# Side-chain choices in a minibinder against a Pvc16 domain

The target was a Pvc16 N-terminal domain-containing protein from Pseudonocardiaceae, possibly a single domain of it. Its binding site comprised two strands, a neighbouring helix and adjoining loops, with arginines scattered throughout.

Target sequence: MITEVDDALCRLFGRQMPEGTVVRLDPPKPTWQTERPSNTIDLFLFGLQDDTGAPPQGEPVRRCELSYLVTARAEKIHEEHRLLDRALRTAMFSGTLPDDCMPAALAVTDQPVYLKIANTGPGSLWTSLGMPARAAFVMNVSVPVLPEAATNSRRNPRRVWETP

Starting 75-residue minibinder: GRFLVLVEYDGRRIYVAVRVEGAEALSEAELARRLVEAAARLLGLRLADYTLSAYRFDDDPDGNSFLVRFRRRPQ

The two are predicted to dock like this:
Amino acid sequence: MITEVDDALCRLFGRQMPEGTVVRLDPPKPTWQTERPSNTIDLFLFGLQDDTGAPPQGEPVRRCELSYLVTARAEKIHEEHRLLDRALRTAMFSGTLPDDCMPAALAVTDQPVYLKIANTGPGSLWTSLGMPARAAFVMNVSVPVLPEAATNSRRNPRRVWETP
Amino acid sequence: GRFLVLVEYDGRRIYVAVRVEGAEALSEAELARRLVEAAARLLGLRLADYTLSAYRFDDDPDGNSFLVRFRRRPQ
């Protein structure tokens, strides 16, 4: 479930970014202060919680809330802000995970994946990580969960080239 | 055209947005080679250090998603 959501989010954000943008799942690192990064969006999963108010009603499908810290990095601050702006708009205006990004493992539930900008900023998270704050937002992703993982969730790409 | 490339290297999975000019005129293998080279450049990977394979996701509506695997050569 988590890996499928990670991949789906990377597809969604990646297709909305300018060419040459890398989308990663890395946590913030102290080396960020000294790096000269290529254009990068980092989607760091830092929280998993049972969705609030989901009672045990004998329902086969439950919901989980995944919390991502979304940062953008670039060599120049205005480029960084442009990337972050595109990421923010992607989250805001998608509202749900589009069908063409929906993992097969989740599609079987026939329930949406919701994307929402958190009401609280990431300030306490930067403190917990022991890092200087930088412009970022928190995205909460509400995901349907089955009692057993789907076995056919993998995409099967076709080989088209390889080195001898 | 614009492509989304899933890159697997050194136990990591990273997505890269890549543009290839004139992609419509390229064979699928030539396009894949261009995408591999672009991904390596963006990620700072030395092609000589890896064996490479490229795959296309046929289940995409636009057909513009690829997987590229960089397998490190033994030292």

The binder's second strand paired with target Gly20 to Val23, and its third with target Arg158 to Thr163. Every structure and binding outcome here was computed rather than measured. Each candidate was made from and compared with the baseline, the best design so far.

## The second strand and surrounding charges

The first candidate, R19Y, replaced a second-strand arginine that formed a salt bridge with target Glu19. Predicted affinity fell. The complex could not be modelled reliably, but tyrosine's lack of a positive charge was a plausible cause.

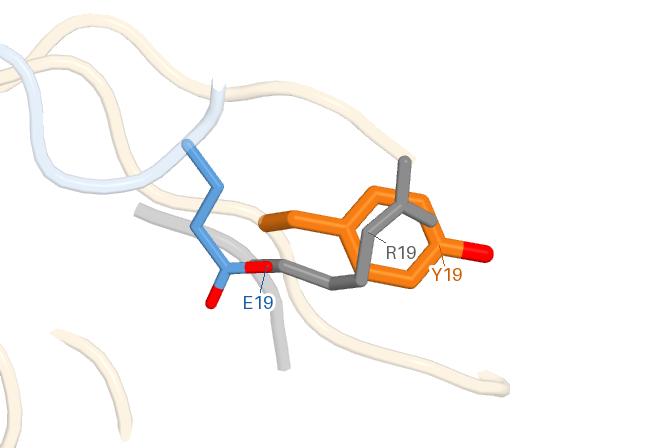
R19Y beside target Glu19, with the old side chain gray, the new one orange and the target residue blue. Only one of the repeated predictions is pictured each time, with dashes for its possible hydrogen bonds; the text follows the consensus of the predictions, so the two can differ.

D60E lengthened a loop aspartate that paired with target Arg11 and Arg155. This candidate came out behind in the prediction. Glutamate kept those salt bridges, and binder Ser53 gained contact with target Glu162, so the contacts did not explain the loss.

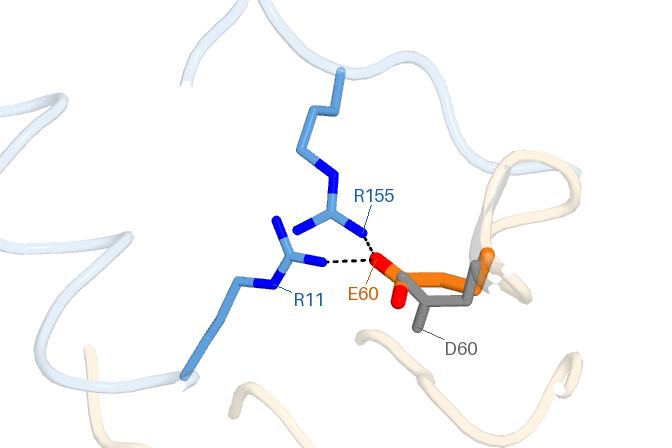
D60E with target Arg11 and Arg155.

On the first strand, R2L removed an arginine that hydrogen-bonded to the backbone of target Met17. The modelled interaction got weaker. The binder's placement was uncertain, though a leucine side chain could not have supplied that bond.

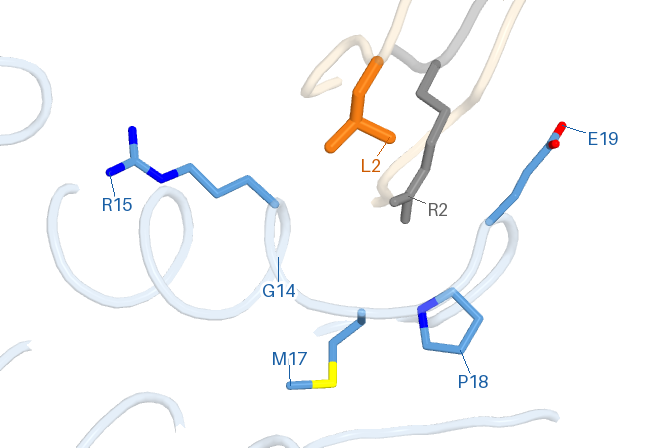
R2L near target Gly14, Arg15 and Met17.

A17P changed a second-strand alanine whose backbone bonded to target Gly20 and Thr21, while the accompanying D58E lengthened a loop aspartate paired with target Arg158. Predicted affinity decreased, and no dependable structure emerged. Proline lacks an amide hydrogen and may have disrupted strand pairing, but its effect was not isolated.

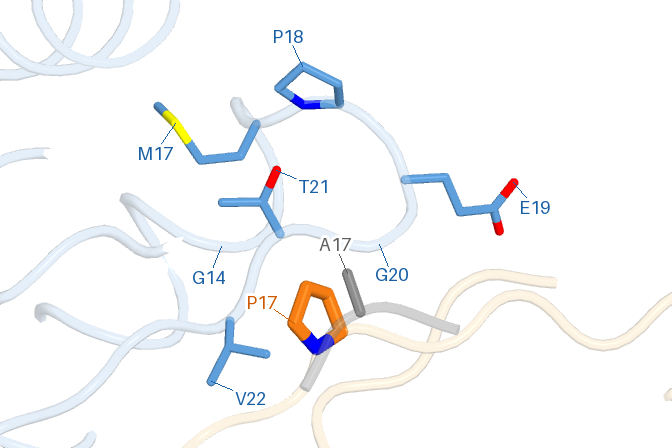
A17P beside target Gly20, Thr21 and Val22.

## The binder helix and the paired strands

The next candidate combined L42S, at a helix leucine resting against target Gly20, with R56E, at a third-strand arginine whose backbone paired with target Arg158. It came out behind in the prediction, its geometry unresolved. Reduced nonpolar contact or the charge reversal could have been responsible.

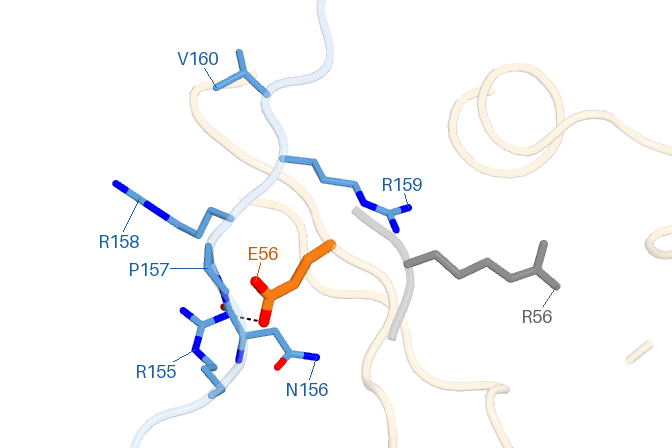
R56E alongside target Arg155 to Val160.

V16Y enlarged a second-strand valine that only grazed target Thr21 and Val22. Predicted affinity fell. Without a trustworthy model of the complex, crowding by the ring remained a guess.

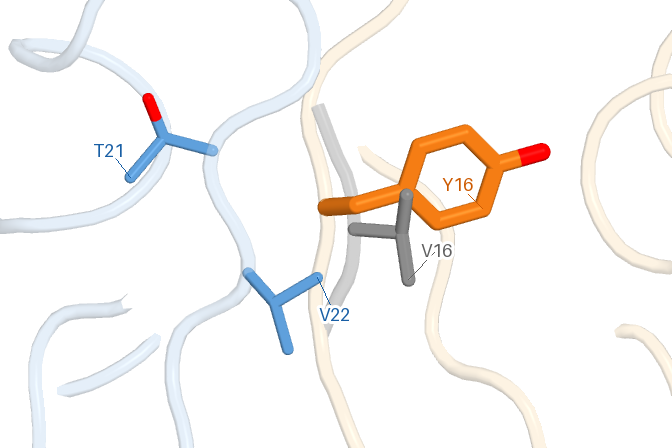
V16Y near target Thr21 and Val22.

E28D and L52V together shortened two side chains. Binder Glu28, in the helix, had formed a salt bridge with target Arg158 and touched Val160. Binder Leu52, in the third strand, had lain against target Trp161 and Thr163, bonding to the latter through its backbone. The modelled interaction got weaker, and the new contacts were uncertain. Aspartate may have lacked the necessary reach, although valine could also have contributed.

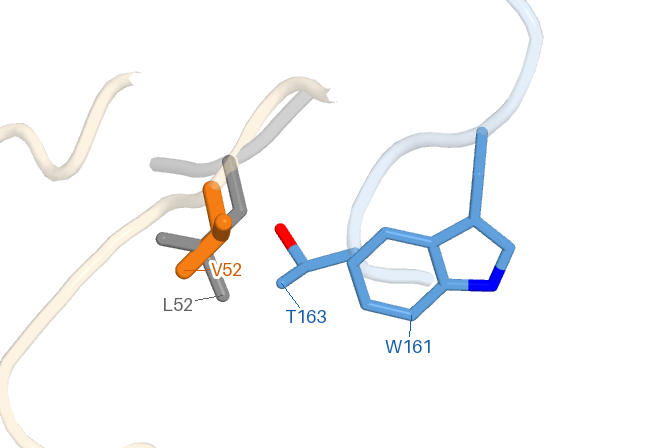
L52V with target Trp161 and Thr163.

R13Y replaced a second-strand arginine paired with target Asp7. With it came A54Y, at a third-strand alanine that touched target Trp161 and shared backbone hydrogen bonds with Val160 and Trp161. Predicted affinity fell sharply, and the binder could not be placed with confidence. A lost salt bridge, bulk between closely paired strands, or both might explain this.

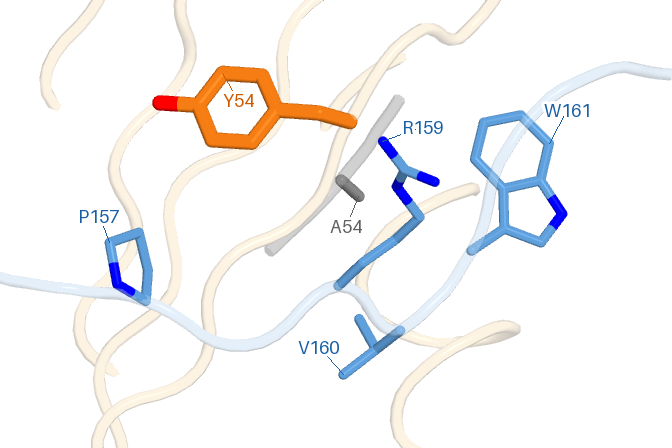
A54Y laid onto the earlier design's pose, near target Pro157, Arg159, Val160 and Trp161.

R13A and D60Q neutralized the binder's partner for target Asp7 and its loop partner for target Arg11 and Arg155. The pair came out behind in the prediction. No reliable arrangement was obtained, but lost charge pairing at either position was a reasonable explanation.

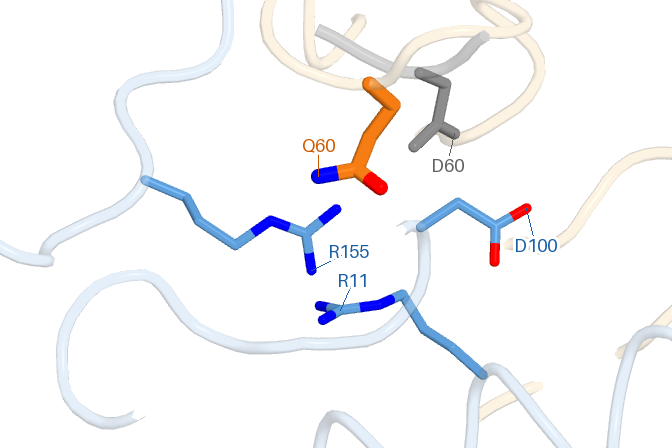
D60Q with target Arg11, Asp100 and Arg155.

## Around target Trp161 and the target helix

L52H put histidine in place of the leucine beside target Trp161 and Thr163. Predicted affinity was essentially unchanged, and the substitution was not kept. Histidine preserved the leucine's contacts and added a hydrogen bond to target Trp161. Binder Ser53 gained contact with target Glu162, while binder Val36 lost contact with target Trp161, so gains and losses may have cancelled.

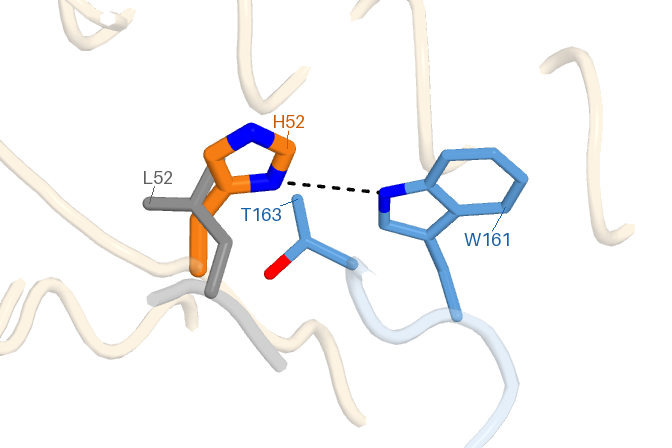
L52H beside target Trp161 and Thr163.

L4D changed a first-strand leucine lying against Arg11 and Gly14 of the target helix, and R33Y simultaneously changed a binder helix arginine lying against target Trp161. The modelled interaction got much weaker, leaving no credible bound structure. Burying a carboxylate or fitting a rigid ring beside the tryptophan could each have been costly. The starting design remained the baseline.

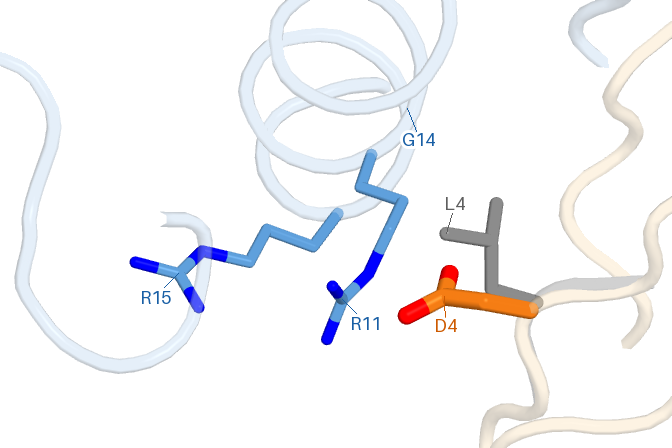
L4D laid onto the earlier design's pose, near target Arg11, Gly14 and Arg15.

## Around target Val22, Arg24 and Arg11

I14D replaced a second-strand isoleucine that touched target Val22 and Arg24. Predicted affinity rose greatly, and this candidate became the baseline. Aspartate retained those contacts and added a salt bridge to target Arg24. The acid probably suited this spot because target Arg24 and Lys29 lay close to binder Arg12, forming a cluster of positive charge.

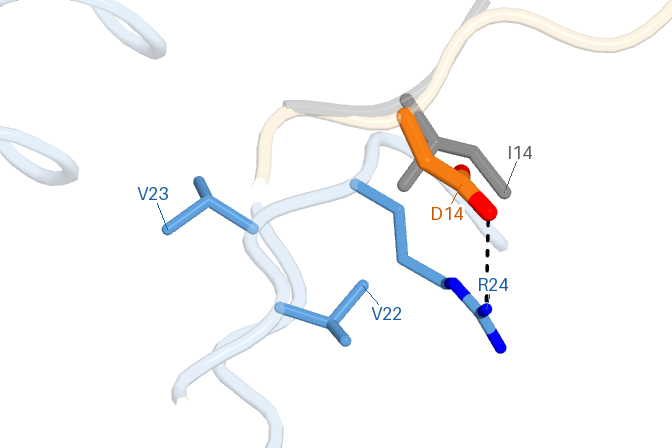
I14D with target Val22, Val23 and Arg24.

On that background, L42V trimmed the helix leucine against target Gly20, and S65E changed a fourth-strand serine with no persistent target contact. Predicted affinity increased, and both substitutions were carried forward. Binder Val42 still touched target Gly20, while binder Glu65 leaned against target Arg11 and formed salt bridges with it and Arg155.

Elsewhere, binder Ala32, Arg56 and Asp59 gained packing against target Trp161, Val160 and Arg155, respectively. Binder Arg2 lost a hydrogen bond to the backbone of target Gly14 and its packing against Arg15, and binder Tyr55 lost its hydrogen bond to target Arg159. The new charge pairing was a plausible source of the gain, but neither substitution was tested alone.

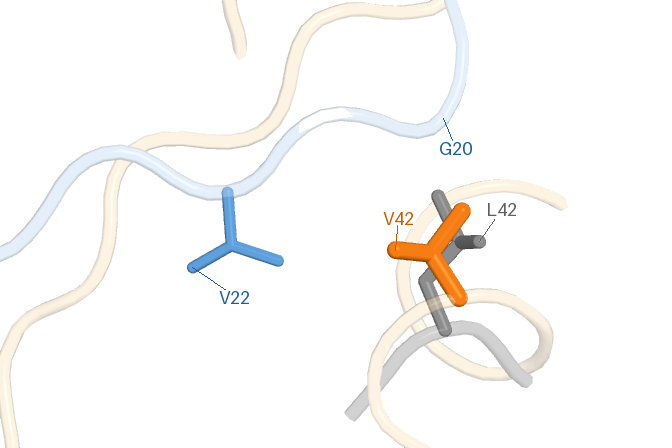
L42V near target Gly20 and Val22.

## Side chains along the strand pairings

L52A cut back the leucine lying against target Trp161 and Thr163. The candidate came out about level in the prediction, and the baseline stood. Alanine lost the packing but kept its backbone hydrogen bonds to target Thr163, suggesting that the main chain mattered more here.

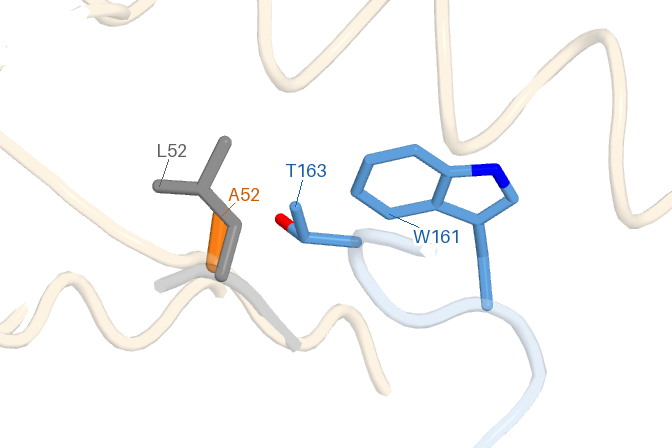
L52A with target Trp161 and Thr163.

L52A was then combined with D58E, at a loop aspartate that by now only brushed target Asn156. Predicted affinity held steady, and neither substitution was kept. Alanine again preserved the backbone bonds, while glutamate settled against target Asn156 without forming a salt bridge, apparently adding little.

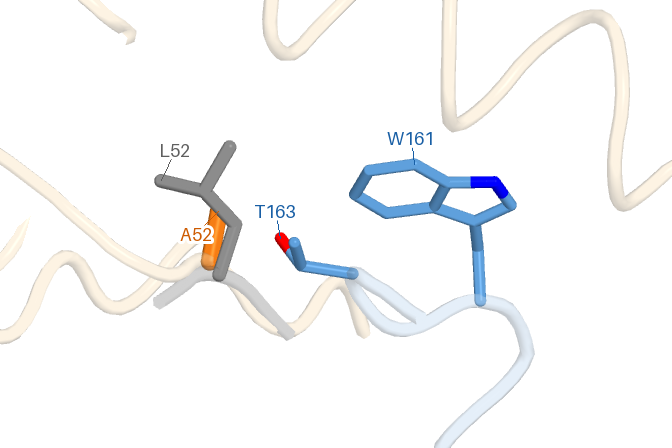
L52A in the candidate also carrying D58E, beside target Trp161 and Thr163.

D14Y replaced the aspartate that touched target Val22 and paired with Arg24, while Y55Q replaced a third-strand tyrosine lying along target Pro157, Arg158 and Arg159. Together they made the modelled interaction far weaker, and the baseline stayed. Both new residues kept their neighbours, but the salt bridge to target Arg24 disappeared. Binder Arg56 also came close to the like-charged target Arg158, binder Leu67 lost contact with target Pro157, and binder Phe66 gained contact with target Val160. A cost from losing the acid would fit the I14D result, though removing the ring at position 55 may also have mattered.

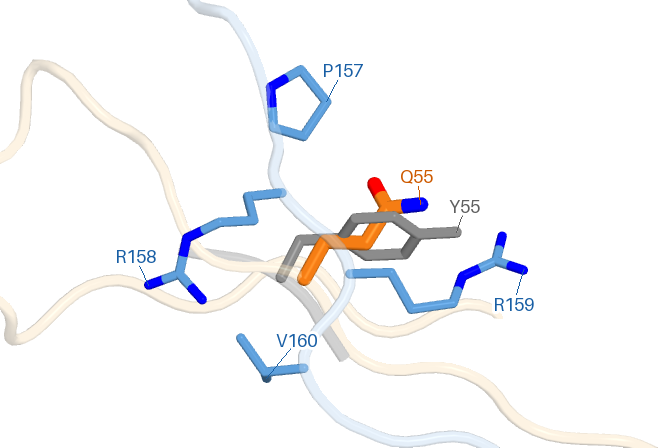
Y55Q alongside target Pro157 to Val160.

## The whole interface

The best design carried I14D, L42V and S65E. It came out far ahead of the start in the prediction, with a confidently modelled interface.

Final sequence: GRFLVLVEYDGRRDYVAVRVEGAEALSEAELARRLVEAAARVLGLRLADYTLSAYRFDDDPDGNEFLVRFRRRPQ

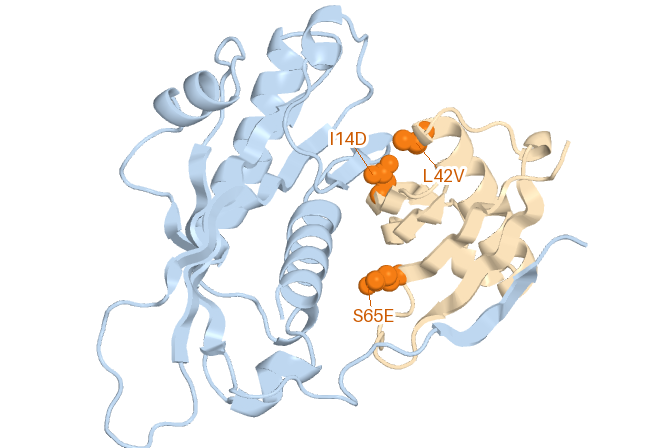
The final complex, with the target pale blue, the binder pale orange and the side chains from I14D, L42V and S65E as orange spheres.

The predictions favored a binder that paired with both target strands, through the backbones of binder Tyr15, Ala17, Leu52, Ala54 and Arg56, and met the target's arginines with acids. The clearest case was binder Asp14 opposite target Arg24. Binder Glu65, facing target Arg11 and Arg155, was favored in company with binder Val42, while binder Glu28 and Asp59 supplied further salt bridges.

The favored binder also kept Arg13 and Arg19 opposite target acids, Arg2 as a hydrogen-bond donor, and Leu4 and Tyr55 for packing. Position 60 did better with aspartate than glutamate, whereas position 52 tolerated histidine or alanine. The predictions argued against leucine at binder position 2 and tyrosine at 16 or 19. On the less direct evidence of paired substitutions, they also discouraged proline at 17, an acid at 4, uncharged residues at 13, and bulky rings at 14, 33 or 54.